The starting design was a helical minibinder set against a bacterial protein of the N-acetyltransferase family.

Target: MPYNIRRAEDTDAPAVARVFNHFVRTGFAAFPSQEVDDSFLDRLRGIAGRFPMHVIESPEGTVVGFAVIRPHHYADTLSRTADATIFILPEHTRQGLGGRILKQLETDARAHAVDTLLGCASSRNEQSIAFQKAHGFVECGRFQRVGHKFNQDFDLVWLQKFL

Starting binder: MEPYSPNYLAYPYLYGEISAEEAFSLIRKIVAKNPDVKEAVEELKELKKRLKKNREGTKKDFVGGGGSEEEFDERFDYFMVELDKLIKEVEKR

Predicted structure:
Amino acid sequence: MPYNIRRAEDTDAPAVARVFNHFVRTGFAAFPSQEVDDSFLDRLRGIAGRFPMHVIESPEGTVVGFAVIRPHHYADTLSRTADATIFILPEHTRQGLGGRILKQLETDARAHAVDTLLGCASSRNEQSIAFQKAHGFVECGRFQRVGHKFNQDFDLVWLQKFL
Amino acid sequence: MEPYSPNYLAYPYLYGEISAEEAFSLIRKIVAKNPDVKEAVEELKELKKRLKKNREGTKKDFVGGGGSEEEFDERFDYFMVELDKLIKEVEKR
Repeated sequence: MPYNIRRAEDTDAPAVARVFNHFVRTGFAAFPSQEVDDSFLDRLRGIAGRFPMHVIESPEGTVVGFAVIRPHHYADTLSRTADATIFILPEHTRQGLGGRILKQLETDARAHAVDTLLGCASSRNEQSIAFQKAHGFVECGRFQRVGHKFNQDFDLVWLQKFL
Repeated sequence: MEPYSPNYLAYPYLYGEISAEEAFSLIRKIVAKNPDVKEAVEELKELKKRLKKNREGTKKDFVGGGGSEEEFDERFDYFMVELDKLIKEVEKR
């Protein structure tokens, strides 16, 4: 059975928290230093506004990733722009899933009059930066040495894609 | 098609980024765009239910960002009072 990209459901709450918390504990993809609880799915769907949230199911039926876009800013003059969030467990990233879920997020964006996506990554998350550039994002800003995790400094790298 | 929802706009207030006046001004604008009164009321009631369900997680985020528990509780309780007023207002349309 193939990987499945589907709408998130309330019962996915523990799995979404588990996926995010892997990245909280390891690497530079997630910025919080403290793990989230099972309310994380619903809180993330809340800040997504009208945009749907998606999960990625493995062939075995396990949630191994999630993705959503959220309005960039509450000011209506910025409503054309949304921030993209994609997390896929490392064991599952070599399956083209990132490109597939990004296409879904671009469809979601267009359905809601969004024509610009922003991505944000730690400078130490080279895989994410490379992924975004490979899919048409261009670096548009860099906040030097504003992050600190695991006793290491990092920049925040902002990338943008016009749809 | 507006990308915003009342649920989205609650969080800038709860995290201290905007005032209650600003948050409810934006929420009222979204609600006013929906001509279906029943749907608008149900969306606001669902917001209330979801905020209650997620209160502890949201409070943890606020405190993790440097806020106090007392400040969060005051912001949350105030929002819930004003949300109840808005629901009653929309029900009267």

The binder's N-terminal loop ran along target R50 and F51, with binder Y4 reaching into the target's P71 to S79 stretch. On helix 1, binder Y8 and Y11 lay against target G46 and I47, while binder Y8, P12, I18 and L26 gathered around target Y74. Helix 3 added salt bridges, from binder E43, R50 and D61 to target R50, D42 and R43 respectively. All structures and binding changes described here came from computation, not experiment.

The first variant, N7A, was predicted to bind better. Binder residue 7, in helix 1, rested against target G46 before and after the swap. Glycine leaves the backbone exposed, and a small, helix-friendly alanine probably suited that close approach. Binder Y8 also gained a hydrogen bond to the backbone of target Y74, although binder P12 lost touch with that tyrosine. This variant became the incumbent.

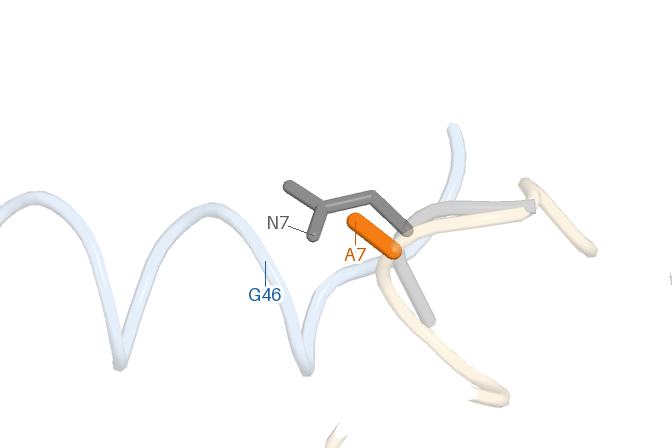
N7A beside target G46, with the old side chain in gray, the new one in orange and the target in blue. Only one of the repeated predictions is pictured each time, with dashes for its possible hydrogen bonds; the text follows the consensus of the predictions, so the two can differ.

With P12V, predicted binding was much stronger. The helix 1 proline had no steady contact in the incumbent, and valine only grazed target I47 and R70, so new contacts hardly explained the gain. Replacing proline restores a backbone NH, which may have let the helix settle better. The swap was carried forward alongside N7A.

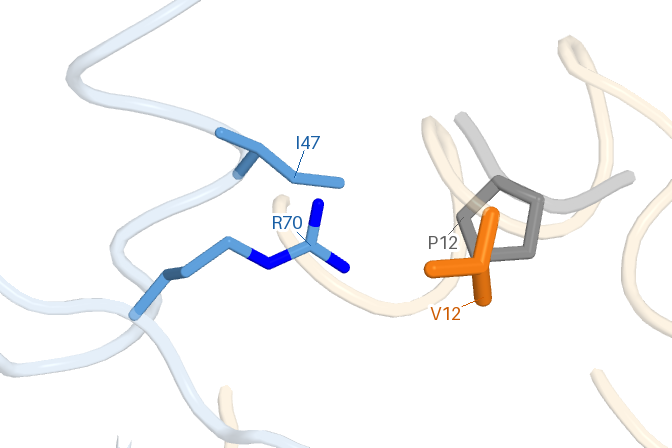
P12V with target I47 and R70.

S68T left computed binding about where it was. Neither serine nor threonine in this binder loop made lasting contact with the target, and the incumbent stayed.

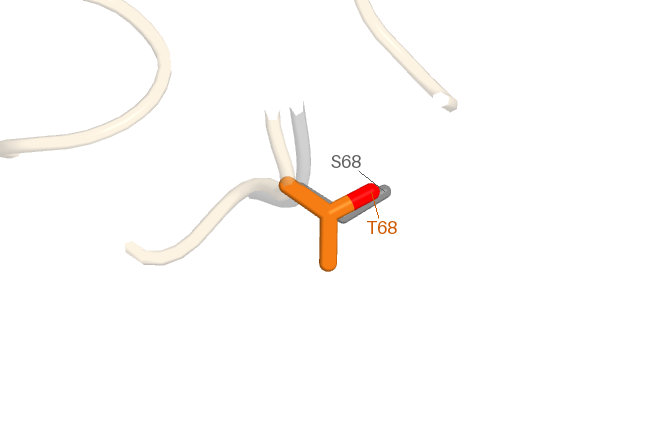
S68T, with no target residue near enough to draw.

Computed binding fell sharply with Y8R. The binder's tyrosine had lain against target I47, P71 and Y74, hydrogen bonding to the backbones of G46 and Y74. With arginine, the binder could not be placed reliably. A flexible, charged chain was presumably a poor substitute for a ring in this largely nonpolar spot.

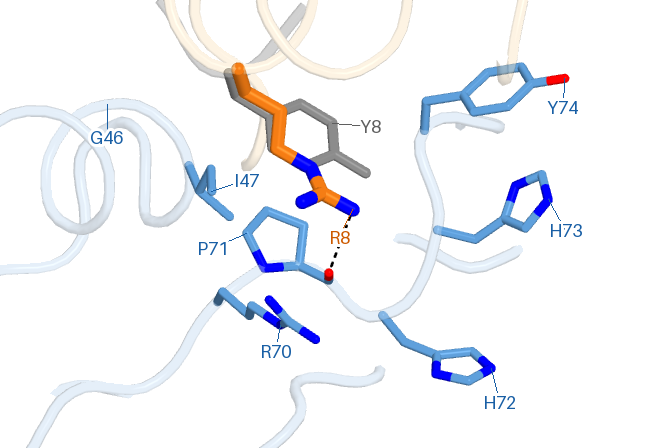
Y8R with target G46, I47 and R70 through Y74.

G57D was predicted to bind far worse. The glycine in binder helix 3 had only skimmed target D37, S39 and R43. Aspartate gained a hydrogen bond to S39 but put its negative charge near D37, and binder N54 lost contact with target D42. Repulsion and crowding likely outweighed the new bond.

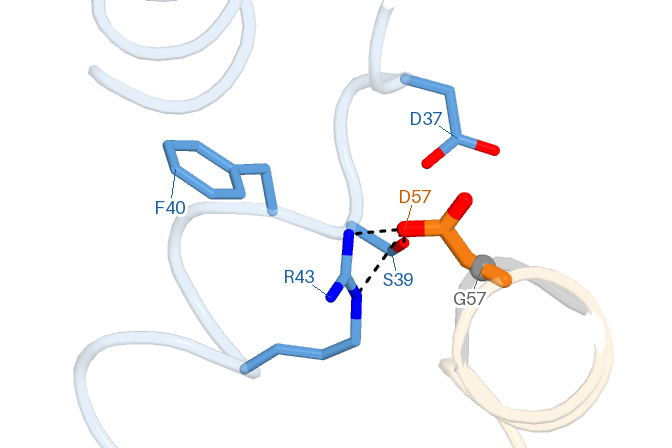
G57D among target D37, S39, F40 and R43.

Y4E made predicted binding much weaker. In the binder's N-terminal loop, the tyrosine had touched target P71, Y74 and S79 and hydrogen bonded to the backbones of H73 and A75. Glutamate kept only the main-chain bond to target R50, and neighbouring binder P3 lost its own bond to that residue. A carboxylate may have been unwelcome among these backbone carbonyls, with target D76 nearby.

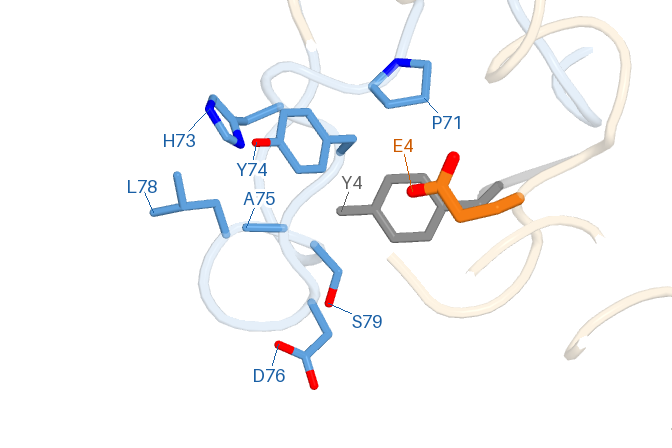
Y4E with target P71, H73 through D76, L78 and S79.

At the same position, Y4T was predicted to bind about as well as the incumbent. Threonine held the main-chain bond to target R50 and the contact with P71, but gave up the ring's other interactions. That suggested glutamate had suffered more from its charge than from the missing ring. Tyrosine was retained.

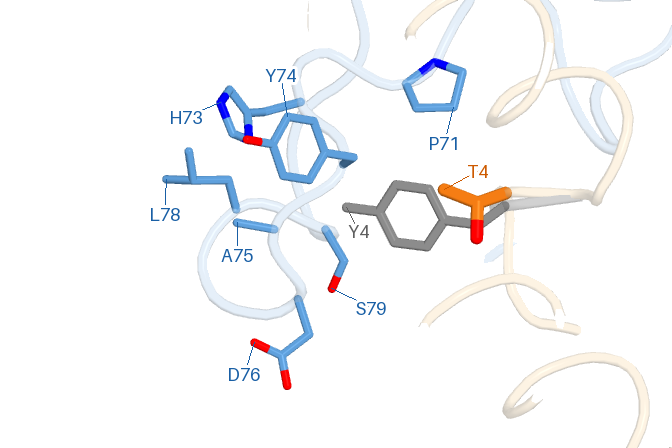
Y4T beside target P71, H73 through D76, L78 and S79.

Computed binding went down with E2Y. The glutamate near the binder's N-terminus had lightly brushed target R50 and H112, whereas tyrosine lay against target D76, and binder P3 lost contact with target S79. The bulky ring may have tugged the loop out of position.

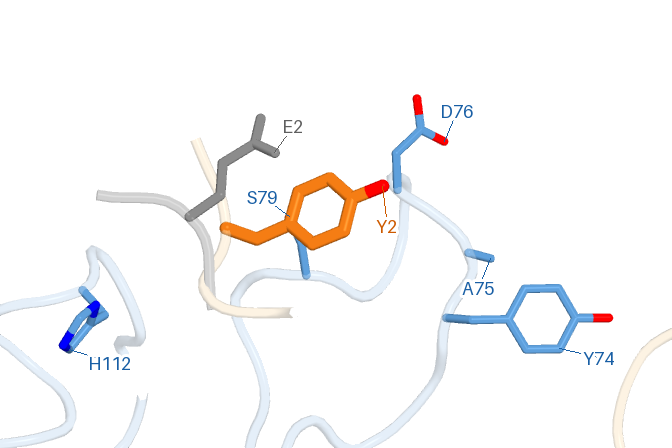
E2Y with target Y74, A75, D76, S79 and H112.

L26M made no real difference to predicted binding. Both side chains, on binder helix 2, just reached target Y74, so one nonpolar residue apparently served as well as the other. A salt bridge appeared between binder R50 and target D10, but the incumbent stood.

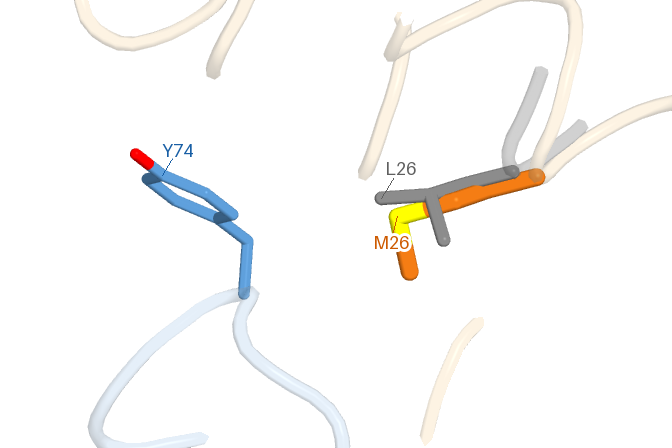
L26M next to target Y74.

For Y4F, computed binding was essentially unchanged. Phenylalanine sat against target P71, H73, Y74, A75 and S79 without the hydroxyl's hydrogen bonds. As with threonine, those bonds appeared dispensable when the replacement was uncharged. The swap was not kept.

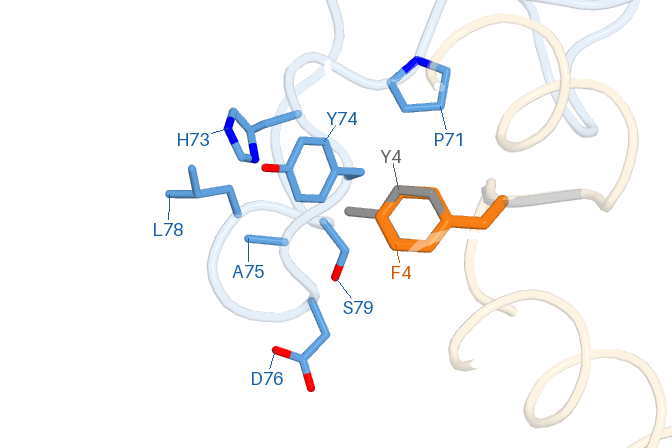
Y4F against target P71, H73 through D76, L78 and S79.

Predicted binding was far weaker with I18K. Lysine, in the loop after binder helix 1, touched target Y74 just as isoleucine had, and several contacts were even gained elsewhere. The contacts did not explain the drop, though a charge in the nonpolar cluster around Y74 could have been costly.

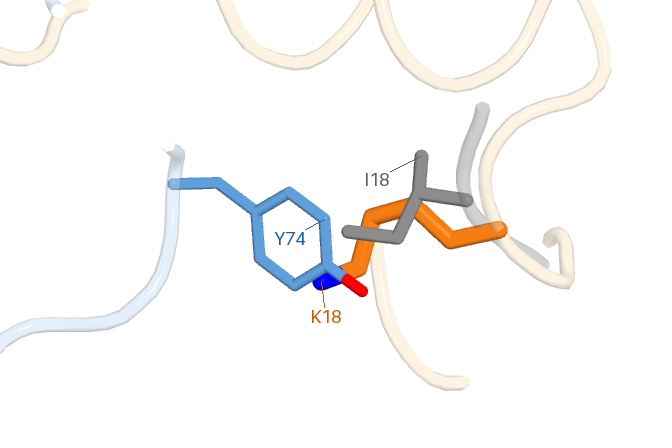
I18K beside target Y74.

Y8E was predicted to bind much worse. As with arginine, no dependable bound arrangement emerged to replace the tyrosine's fit against target I47, P71 and Y74. Since both charges fared badly, the site probably needed the ring, an uncharged residue, or both.

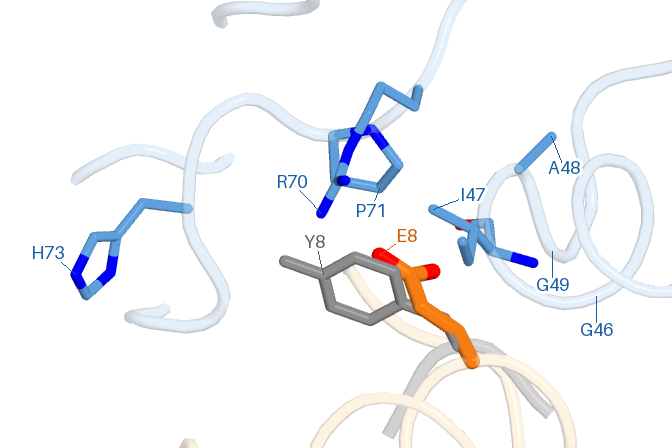
Y8E with target G46 through G49, R70, P71 and H73.

With E2S, computed binding went up. Serine brushed target R50 and H112 much as glutamate had. Binder R50 gained the salt bridge to target D10, but that had also appeared with L26M and Y4F to no benefit. Binder P3 lost target S79, just as with E2Y, so the contacts left the gain unexplained. A small side chain may simply have suited this loop. E2S joined N7A and P12V in the incumbent.

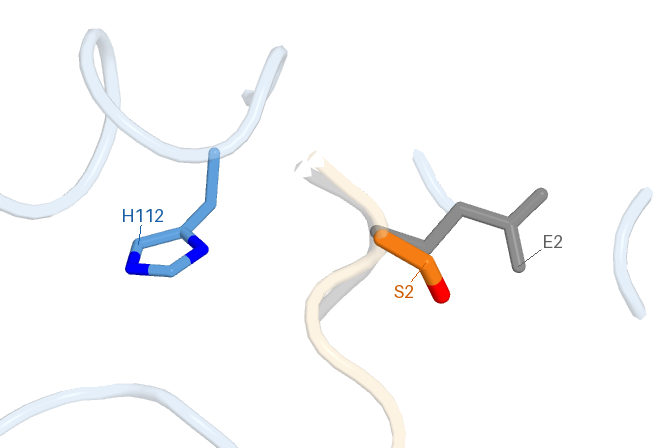
E2S near target H112.

Y13F was predicted to bind much like the incumbent. Neither ring at this helix 1 position of the binder engaged the target consistently, and tyrosine stayed.

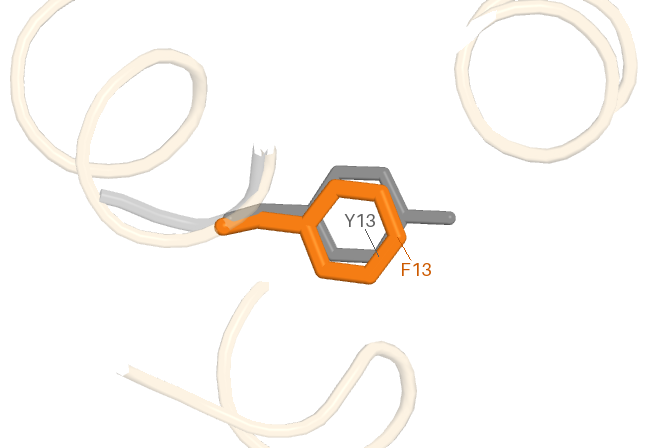
Y13F, with no target residue within drawing range.

P3D sent computed binding steeply down. The binder's proline had rested on target F51 and made a backbone hydrogen bond with target R50. Aspartate lost both and touched target H112 instead. The salt bridges from binder E43 to target R50 and from binder R50 to target D10 also went. Proline's rigid, nonpolar ring had probably held the loop in register.

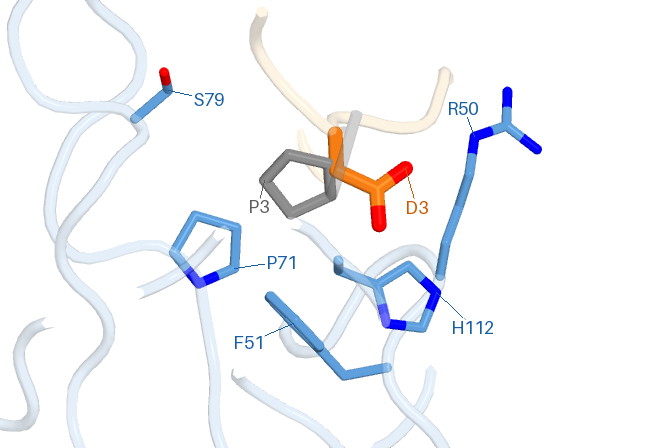
P3D with target R50, F51, P71, S79 and H112.

A7K was predicted to bind worse. Lysine reached target G49 as well as G46, but binder Y8 lost its backbone hydrogen bond to G46. The longer chain may have eased helix 1 away from the target, consistent with alanine having also outdone asparagine here.

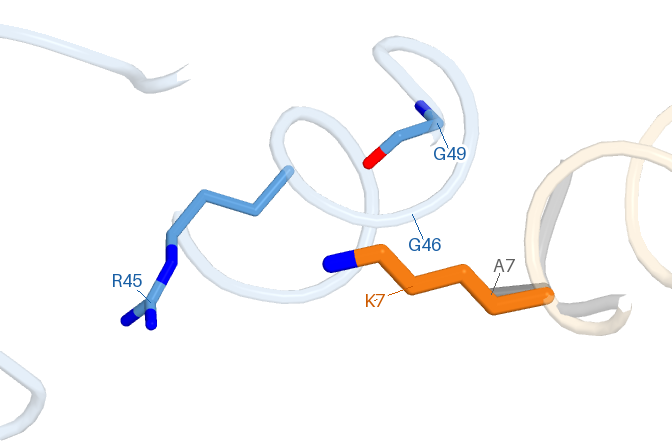
A7K with target R45, G46 and G49.

The best design overall carried E2S, N7A and P12V. It was predicted to bind far better than the start, with a confidently modelled interface.

Final binder: MSPYSPAYLAYVYLYGEISAEEAFSLIRKIVAKNPDVKEAVEELKELKKRLKKNREGTKKDFVGGGGSEEEFDERFDYFMVELDKLIKEVEKR

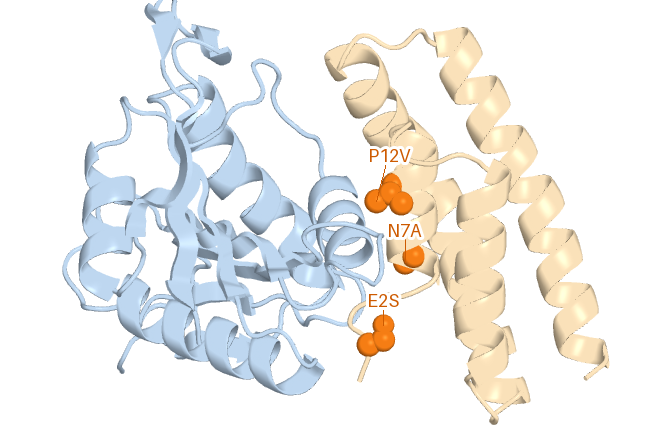
The final complex, with the target in pale blue, the binder in pale orange and the changed side chains as orange spheres.

For this target, the predictions favored an interface carried by the binder's N-terminal loop and first helix. That meant tyrosine at binder position 8 against target I47, P71 and Y74, proline at 3 on target F51, and nonpolar isoleucine at 18 beside target Y74, with backbone hydrogen bonds to target G46 and R50 intact. Binder position 4 accepted tyrosine, phenylalanine or threonine. Small residues did best at binder positions 2 and 7, and valine was much preferred to proline at 12. Helix 3 kept its salt bridges to target D42, R43 and R50, though no swap tested them directly, and conservative changes at binder 13, 26 and 68 mattered little.

The predictions argued against large side chains at binder 2 and 7, either charge at 8, lysine at 18, and acidic residues at 3, 4 or 57, the last of which faced target D37.